# Side-chain replacements in a minibinder for a HIT family protein

The target is a HIT family protein from Nocardia tengchongensis.

Target sequence: MIYADDLVVVTHRPLSEGVPMPGYLFVETIRHAATLADLSDAEGAAIGWAVRRAAYALRTELSPEYVFSAITGRSVAHFHQHVFVRPAGTPETVDWFASWSNGQHIDESVLAVMCERLATHFTQNHVTP

Starting minibinder: MKRYEDMTAEEYYEETRRYLLERYGGFIARYEAAGNARMVRLARRTFRARLDDLDYQFGLRRQ

Structure prediction before any mutation:
């Protein structure tokens, strides 16, 4: 886990869900909602804040070529927004949504350290980093 | 997995509850093994909040 409050939670994609690499985050609401359109105005604002902080954290810690974000929602019953890196040096033939497939594999201990570093970008205010 | 519109209310509840149990059980187990008491508390608080909301929405708290 990277961040949680009363409205939003930020986690790293589980290493068990395929090719494990650092820099694939999920942003979800605490309240169960199926789609983006089902969020309250307050939840929409909280998601916007969390996605921006996630993108900034990833850019800062991983120096990626890009940070992408998407809401697909086809097969999962609960709202979540993807925020993930395109690693530097990813071949241009790799589709943008498949960017994660070219990352370096890591283990759980390395992931835990990375998540602690990412978390620091959610507790610091814009005014006083 | 099915899209939200393809699920019955019971299927949605069961799948979401299973997801929360697996996801947060994994967080708690790993933080406990690492001796990270702060993150254990955060994971448990977040899990309880998400689970309580799910149960409330599907009326299971008041059978």
């Amino acid at each position: 886990m990277i961040y949680a409050d009363d409205l939003v939670v930020v986690t790293h994609r589980p290493l068990s869900e395929g090719v494990p690499m650092p820099g694939y985050l999920f942003v979800e609401t605490i309240r169960h909602a199926a789609t983006l359109a089902d969020l309250s105005d307050a939840e929409g604002a909280a998601i916007g804040w969390a996605v921006r902080r996630a993108a900034y954290a990833l850019r800062t810690e991983l120096s990626p070529e890009y940070v992408f974000s998407a809401i697909t929602g086809r097969s999962v019953a609960h709202f979540h927004q993807h925020v993930f890196v395109r690693p530097a040096g990813t071949p241009e033939t790799v589709d943008w949504f498949a960017s994660w497939s070219n990352g370096q594999h890591i283990d759980e201990s390395v992931l835990a350290v990375m998540c602690e570093r990412l978390a620091t970008h959610f507790t610091q205010n814009h005014v006083t980093p | 997995m099915k899209r939200y519109e393809d699920m019955t209310a019971e299927e949605y509840y069961e799948e979401t509850r299973r997801y929360l149990l697996e996801r947060y059980g994994g967080f708690i187990a790993r933080y406990e093994a690492a001796g990270n008491a702060r993150m254990v508390r955060l994971a448990r608080r977040t899990f309880r909040a998400r689970l309580d909301d799910l149960d409330y929405q599907f009326g299971l708290r008041r059978q």

All structures and binding changes described here are computational predictions, not experimental observations.

## Trial 1: M1I/Y24H/L54F

The starting design is the first baseline. Its loop residue Met1 touches target Ser75, Tyr24 in helix 1 rests on target Met1, and Leu54 in helix 2 meets target His32.

The variant scores far below the baseline. It has no reliable modelled pose, so the responsible replacement cannot be identified.

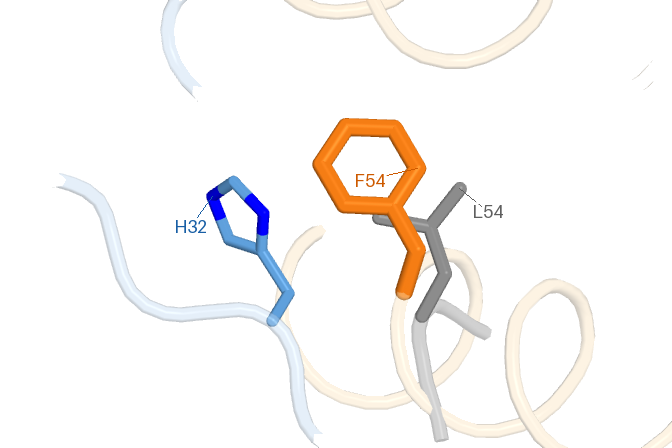
L54F beside target His32, with the old side chain gray, the new one orange and target residues blue. Each close-up shows one of several predicted models, with close polar atoms joined by dashes; the text goes by what most predictions agree on, which may be fewer bonds.

## Trial 2: R3Y/R23N/M39A/R50Y

Binder Arg3 touches target Arg74, and Met39 touches target Met1. Arg23 hydrogen-bonds to target Thr11 and the His12 backbone, while Arg50 forms a salt bridge with target Glu28.

These replacements are predicted to be severely damaging, leaving the placement uncertain. Removing two well-connected arginines together is a plausible cause.

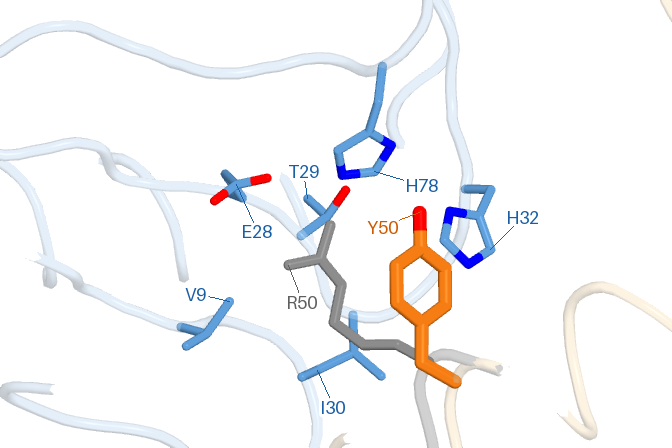
R50Y overlaid on the baseline pose, near target Val9, Glu28 and Ile30.

## Trial 3: Y12N/F27L/Y31F/D53N

Binder Tyr12, Tyr31 and Asp53 hydrogen-bond to the backbones of target Ala77, Met1 and His32, respectively. Phe27 lies against target Met1 and Thr11.

The result is expected to be a weaker binder. Asn12 finds a hydrogen bond to target His32, but all three backbone bonds disappear and Leu27 only grazes its neighbors. The losses probably outweigh the gain.

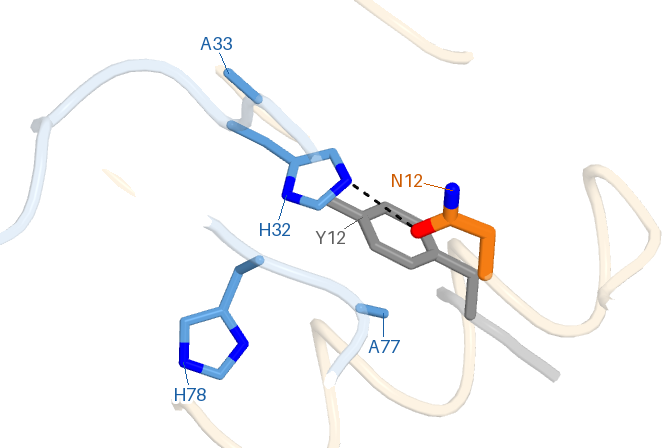
Y12N with target His32, Ala77 and His78.

## Trial 4: Y31A/R45L/L54E

Binder Tyr31 bonds to the target Met1 backbone, Arg45 pairs with target Asp6, and Leu54 leans on target His32.

This combination scores below the baseline. Glu54 hydrogen-bonds to target His32, but neither Ala31 nor Leu45 holds a lasting contact. Giving up two polar anchors near the target's N-terminus may explain the decline.

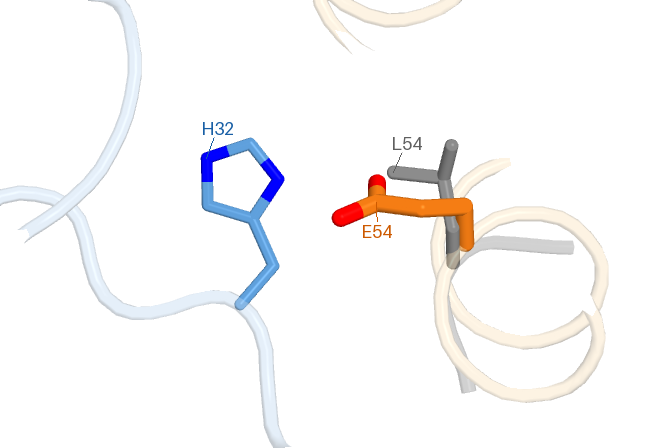
L54E next to target His32.

## Trial 5: L42F/D53A/L54N

All three positions lie in binder helix 2. Leu42 touches target Met1 and Ala4, Asp53 meets target Arg31 and bonds to the His32 backbone, and Leu54 also contacts His32.

The set is predicted to be advantageous and becomes the baseline. Phe42 spreads across target Met1, Ile2, Tyr3 and Ala4. Ala53 makes only light contact, Asn54 stays against target His32, and binder Thr16 now reaches target His32 and His78. The ring's broader coverage is a likely benefit, although its contribution is not isolated.

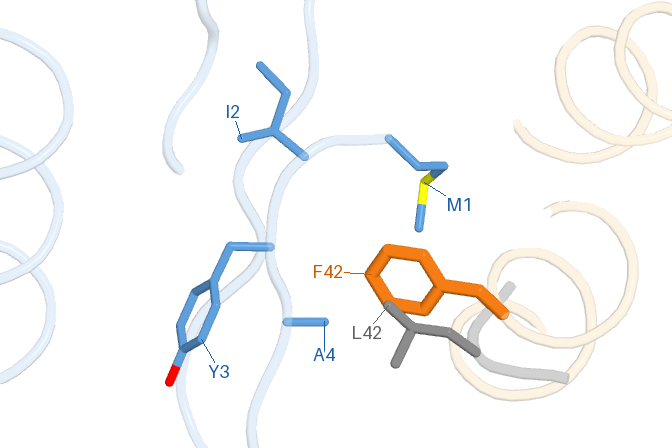
L42F against target Met1, Ile2, Tyr3 and Ala4.

## Trial 6: M7L/T16Q/T46E/F47L

Binder Met7 touches target Ala77, Thr16 hydrogen-bonds to target His78, and Thr46 sits on target Met1 and Val9. Phe47 has no persistent target partner.

A much weaker binder is expected, with no dependable pose. Glu46 may put a charge on a nonpolar patch, and Gln16 may be too long for its site.

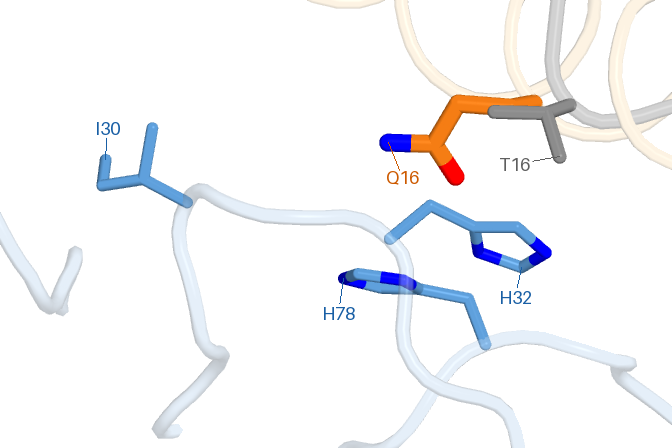
T16Q near target Ile30, His32 and His78.

## Trial 7: M1S/Y12D/T46V/R50M

Binder Met1 brushes target Ser75, Tyr12 bonds to the target Ala77 backbone, and Thr46 touches target Met1 and Val9. Arg50 lies over target Val9, Ile30 and His32 while pairing with Glu28.

The variant scores above the baseline, and all four replacements carry forward. Ser1 makes no regular contact, and Asp12 and Thr16 both hydrogen-bond to target His32. Val46 keeps the threonine's partners, while Met50 covers target Val9, Ile30 and His78.

The salt bridge at position 50 is therefore dispensable in this setting. Nonpolar side chains may suit the exposed strand residues better, though the hydrogen bonds could also contribute.

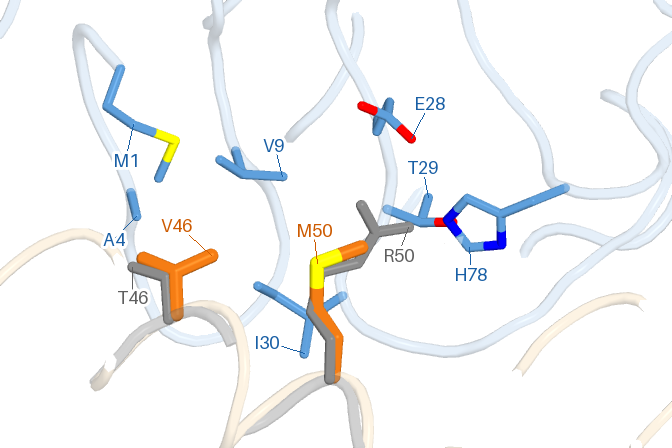
R50M and T46V with target Met1, Val9, Glu28, Ile30 and His78.

## Trial 8: Y4M/Y19P/Y31I/F58W

Binder Tyr4 touches target Ala34. Tyr19 hydrogen-bonds to target Glu28 and contacts Val76 and His78, Tyr31 bonds to target Met1, and Phe58 has no stable partner.

The predicted damage is large, and no pose is convincing. Proline removes the bond-forming hydroxyl at position 19 and probably distorts helix 1.

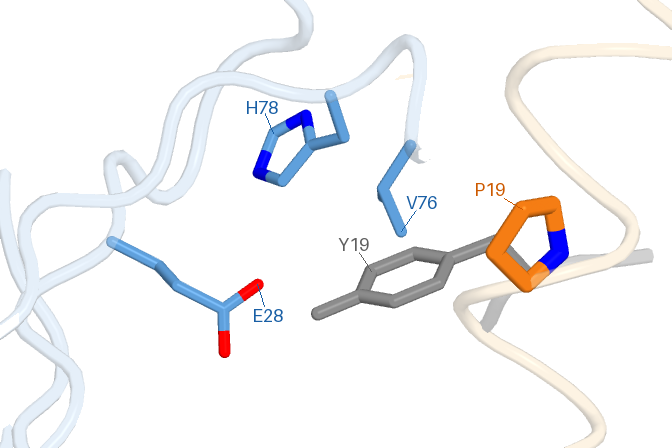
Y19P superimposed on the baseline pose, with target Glu28, Val76 and His78.

## Trial 9: T16S/R30Y/Y31H/F42W

Binder Thr16 bonds to target His32, and Arg30 touches target Pro14. Tyr31 and Phe42 both engage target Met1, with Phe42 extending to Ala4.

This design scores far below the baseline and cannot be placed reliably. Histidine may fall short of the backbone that Tyr31 reaches, but the other replacements remain suspects.

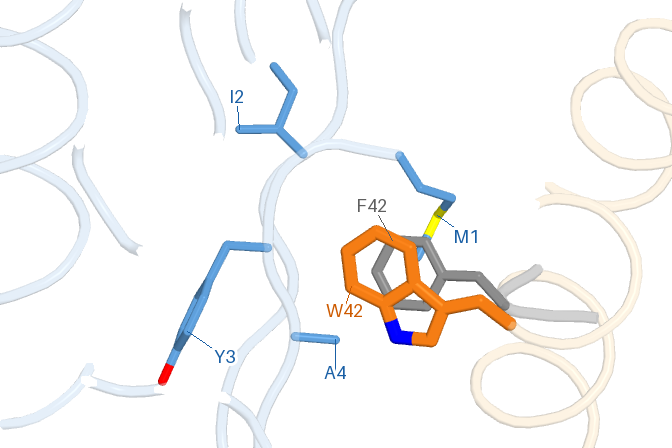
F42W beside target Met1 through Ala4.

## Trial 10: Y4F/F42W/N54E/Q57Y

Binder Tyr4 meets target Ala34, and Phe42 covers the target's first four residues. Asn54 skims target His32, whose backbone hydrogen-bonds to Gln57.

The variant is expected to be a far weaker binder. Trp42 retains all four partners and Glu54 still skims target His32, while Phe4 shifts to target Ala77. Tyr57 touches target Arg31 and loses the backbone bond, and Met50 leaves target Val9. These changes suggest poorer seating, but do not fully explain so large a drop.

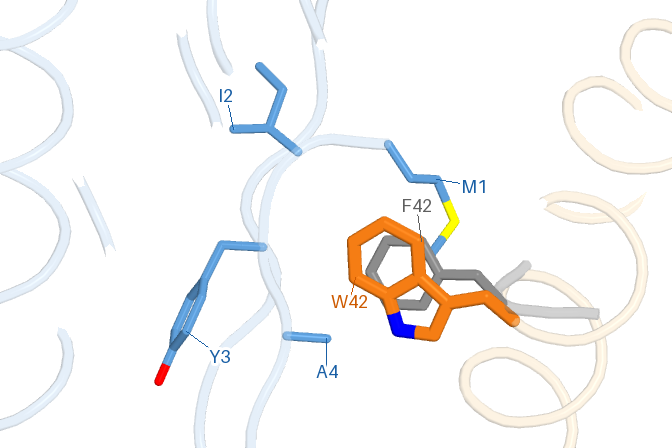
F42W with target Met1, Ile2, Tyr3 and Ala4.

## Trial 11: Y24W/M39F/F42A/M50Q

Binder Tyr24 contacts target Met1, Val9 and Thr11 and hydrogen-bonds to Glu28. Met39 and Phe42 also touch target Met1, and Met50 covers target Val9 and Ile30.

Together the replacements are predicted to be highly damaging, with no trustworthy pose. Ala42 and Gln50 probably strip away nonpolar packing, while Trp24 lacks the tyrosine hydroxyl.

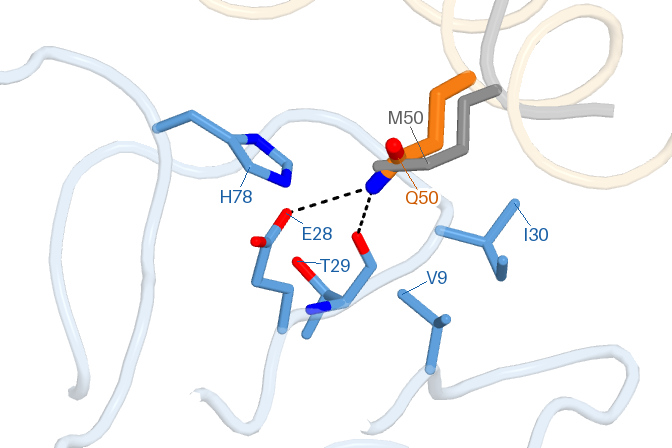
M50Q near target Val9, Glu28, Ile30 and His78.

## Trial 12: F42I/M50D/A53R

Along binder helix 2, Phe42 covers the target's N-terminal residues, while Met50 and Ala53 share target Ile30.

The design scores well below the baseline, a large drop that leaves its position unresolved. Asp50 would bring negative charge close to target Glu28, and Arg53 might crowd Ile30.

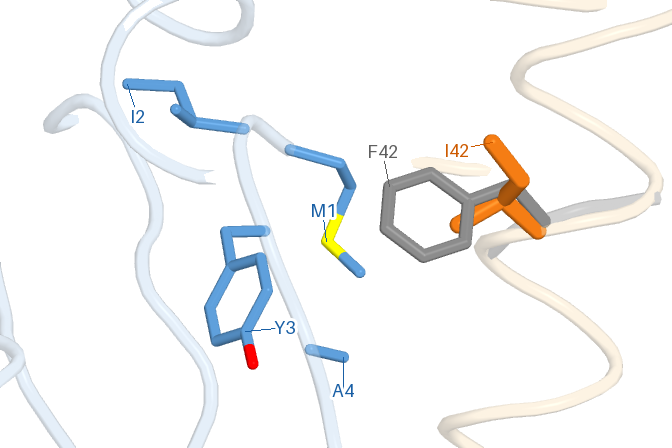
F42I overlaid on the baseline pose, beside target Met1 through Ala4.

## Trial 13: A9P/L20Y/R23K

Binder Ala9 and Leu20 have no consistent target contacts in this baseline. Arg23 now pairs with target Glu17 and touches Phe26.

The replacements are predicted to be tolerated, scoring about level with the baseline, which is retained. Pro9 stays off the interface and sits early in helix 1, where proline is usually easier to accommodate. Tyr20 hydrogen-bonds to target His78 as Met50 loses contact with that residue. Lys23 pairs with target Glu28 and bonds to Thr11. Exchanging contacts, rather than simply adding them, may account for the tie.

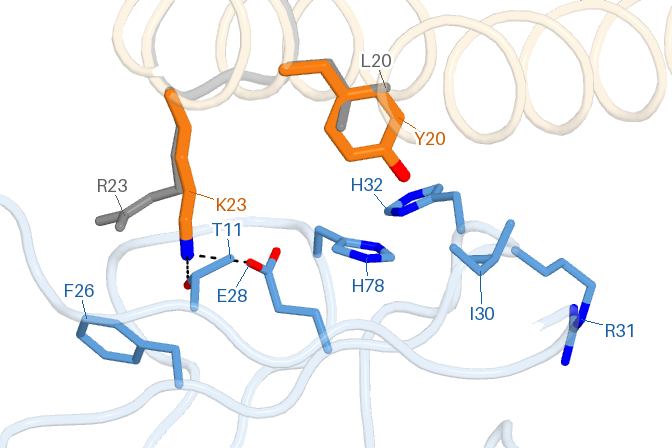
R23K and L20Y with target Thr11, Phe26, Glu28 and His78.

## Trial 14: R23L/F27Y/R30K/A43Y

Binder Arg23 pairs with target Glu17, and Phe27 spans target Met1, Thr11 and Pro14. Arg30 also touches that proline, while Ala43 brushes target Met1.

A much weaker binder is expected, and its pose is uncertain. Leu23 cannot form a salt bridge, and Tyr43 may overfill the space around target Met1.

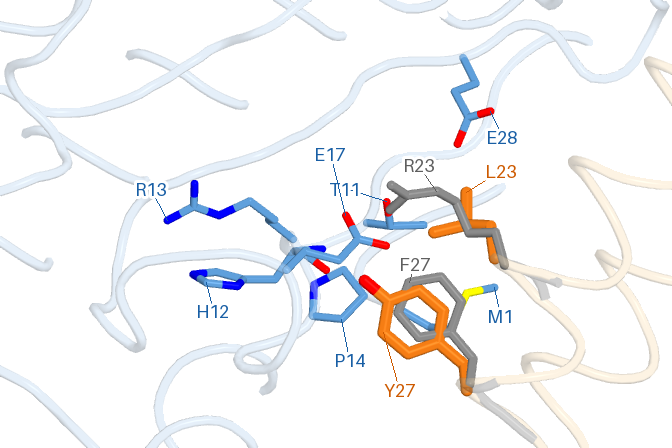
F27Y and R23L superimposed on the baseline pose, near target Thr11, Pro14 and Glu17.

## Trial 15: Y4F/F27L/Y31R

Binder Tyr4 rests on target Ala34. Phe27 and Tyr31 both contact target Met1, with the tyrosine also bonding to its backbone.

Heavy damage is predicted, and no credible pose emerges. Losing two rings around target Met1 probably matters, consistent with the decline when both positions change in trial 3.

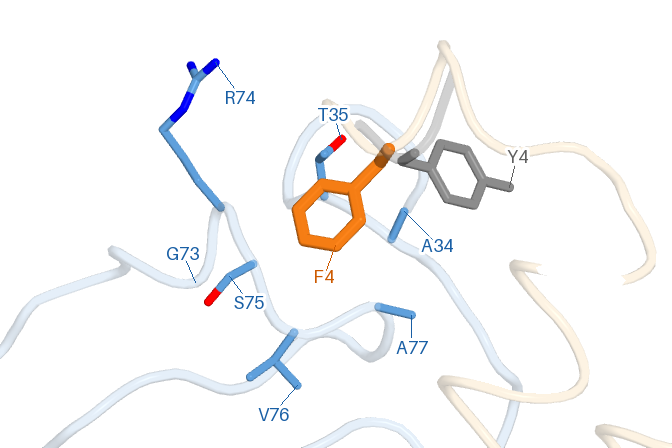
Y4F near target Ala34, Arg74 and Ala77.

## Trial 16: R23Q/Y31F/F42Y/M50E

Binder Arg23 pairs with target Glu17, Tyr31 and Phe42 engage target Met1, and Met50 contacts target Val9, Ile30 and His78.

This variant scores far below the baseline, without a settled placement. It removes a positive charge and adds a negative one near target Glu28, which could be repulsive. Phe31 also lacks the hydroxyl for the backbone bond.

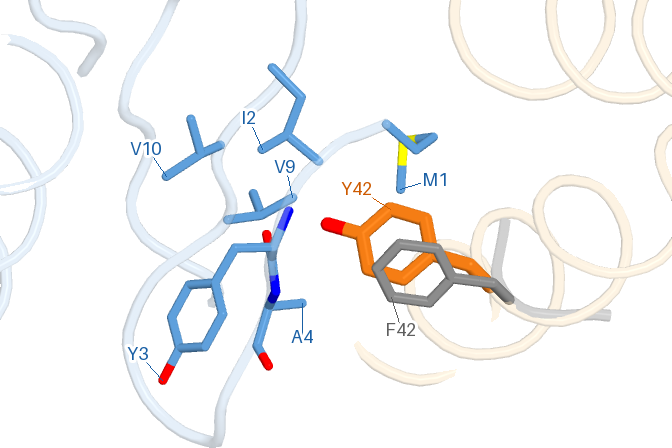
F42Y overlaid on the baseline pose, with target Met1 through Ala4 and Val9.

## Trial 17: R23Q/R30Y/M39I

Binder Arg23, Arg30 and Met39 contact target Glu17, Pro14 and Met1, respectively.

The combination is predicted to be very damaging and yields no reliable pose. Glutamine can hydrogen-bond but cannot supply the charge that lysine preserves in trial 13, which may be part of the cause.

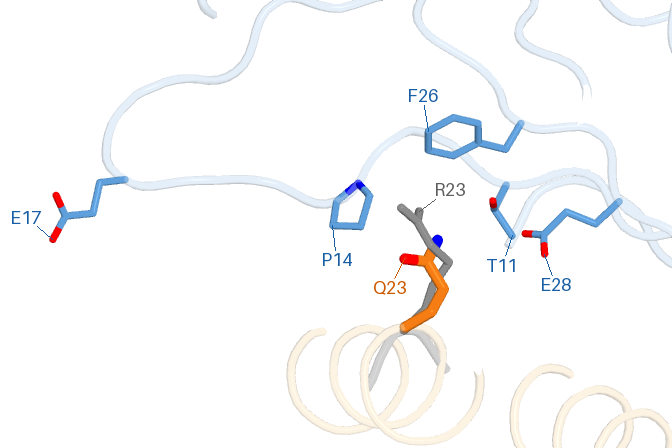
R23Q with target Thr11, Glu17, Phe26 and Glu28.

## Trial 18: D12S/Y24N/F27T/M50L

Binder Asp12 bonds to target His32, and Tyr24 to target Glu28. Tyr24 and Phe27 cover target Met1 and Thr11, while Met50 reaches target Val9, Ile30 and His78.

The outcome is expected to be a far weaker binder. Ser12 and Thr16 make no hydrogen bonds to target His32, Asn24 merely grazes target Met1, and Thr27 keeps only that partner. Leu50 retains target Val9 and Ile30 but misses His78. The shorter side chains apparently leave too much surface uncovered.

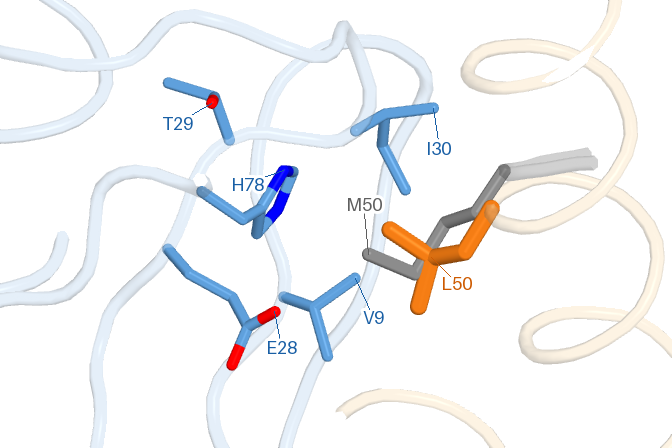
M50L beside target Val9, Ile30 and His78.

## Trial 19: R23Q/F42L/V46N/Q57R

Binder Arg23 pairs with target Glu17, Phe42 and Val46 share target Met1, and Gln57 bonds to the target His32 backbone.

The variant scores far below the baseline, and its pose is undetermined. Leu42 likely covers less surface, as in the starting design, while Asn46 introduces an amide beside nonpolar target Val9.

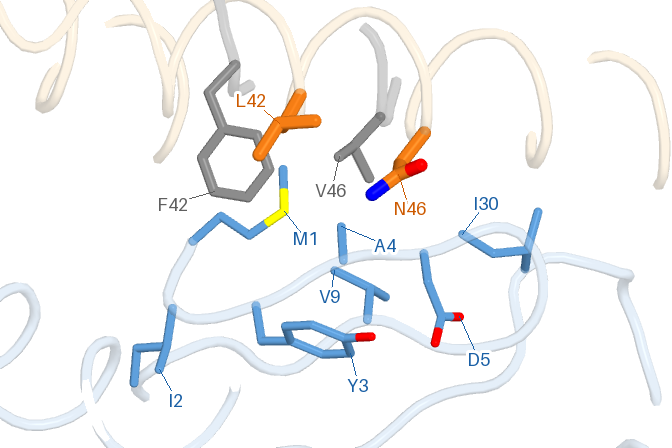
F42L and V46N with target Met1, Ala4 and Val9.

## What the predictions favor

The best design comes from trial 7 and carries L42F/D53A/L54N plus M1S/Y12D/T46V/R50M. It scores above the starting design and has a confidently predicted interface.

Final sequence: SKRYEDMTAEEDYEETRRYLLERYGGFIARYEAAGNARMVRFARRVFRAMLDANDYQFGLRRQ

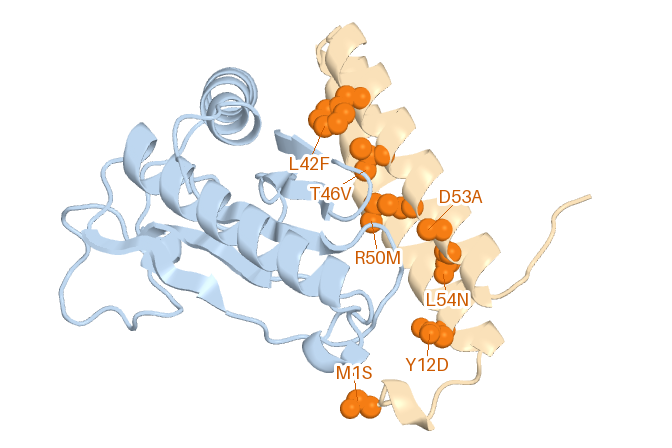
The final complex, with the target pale blue, the binder pale orange and side chains that differ from the start as orange spheres.

Because every trial combines replacements, these preferences are inferences. The predictions favor a largely nonpolar face over target Met1 through Ala4, Val9 and Ile30. Binder Tyr24, Phe27, Tyr31 and Phe42 supply rings, supported by Met39, Val46 and Met50. Phenylalanine appears best suited to position 42, and methionine has useful reach at 50.

Polar contacts complete the interface. The favored design has tyrosines at 19 and 24 for target Glu28, Tyr31 for the target Met1 backbone, and Asp12, Thr16 and Gln57 for target His32. Position 23 appears to need a positive side chain, arginine or lysine, that can reach target Glu17 or Glu28.

The predictions argue against shrinking the aromatic cluster, replacing Tyr31, neutralizing position 23, putting acidic residues at 46 or 50, and placing proline in the middle of helix 1.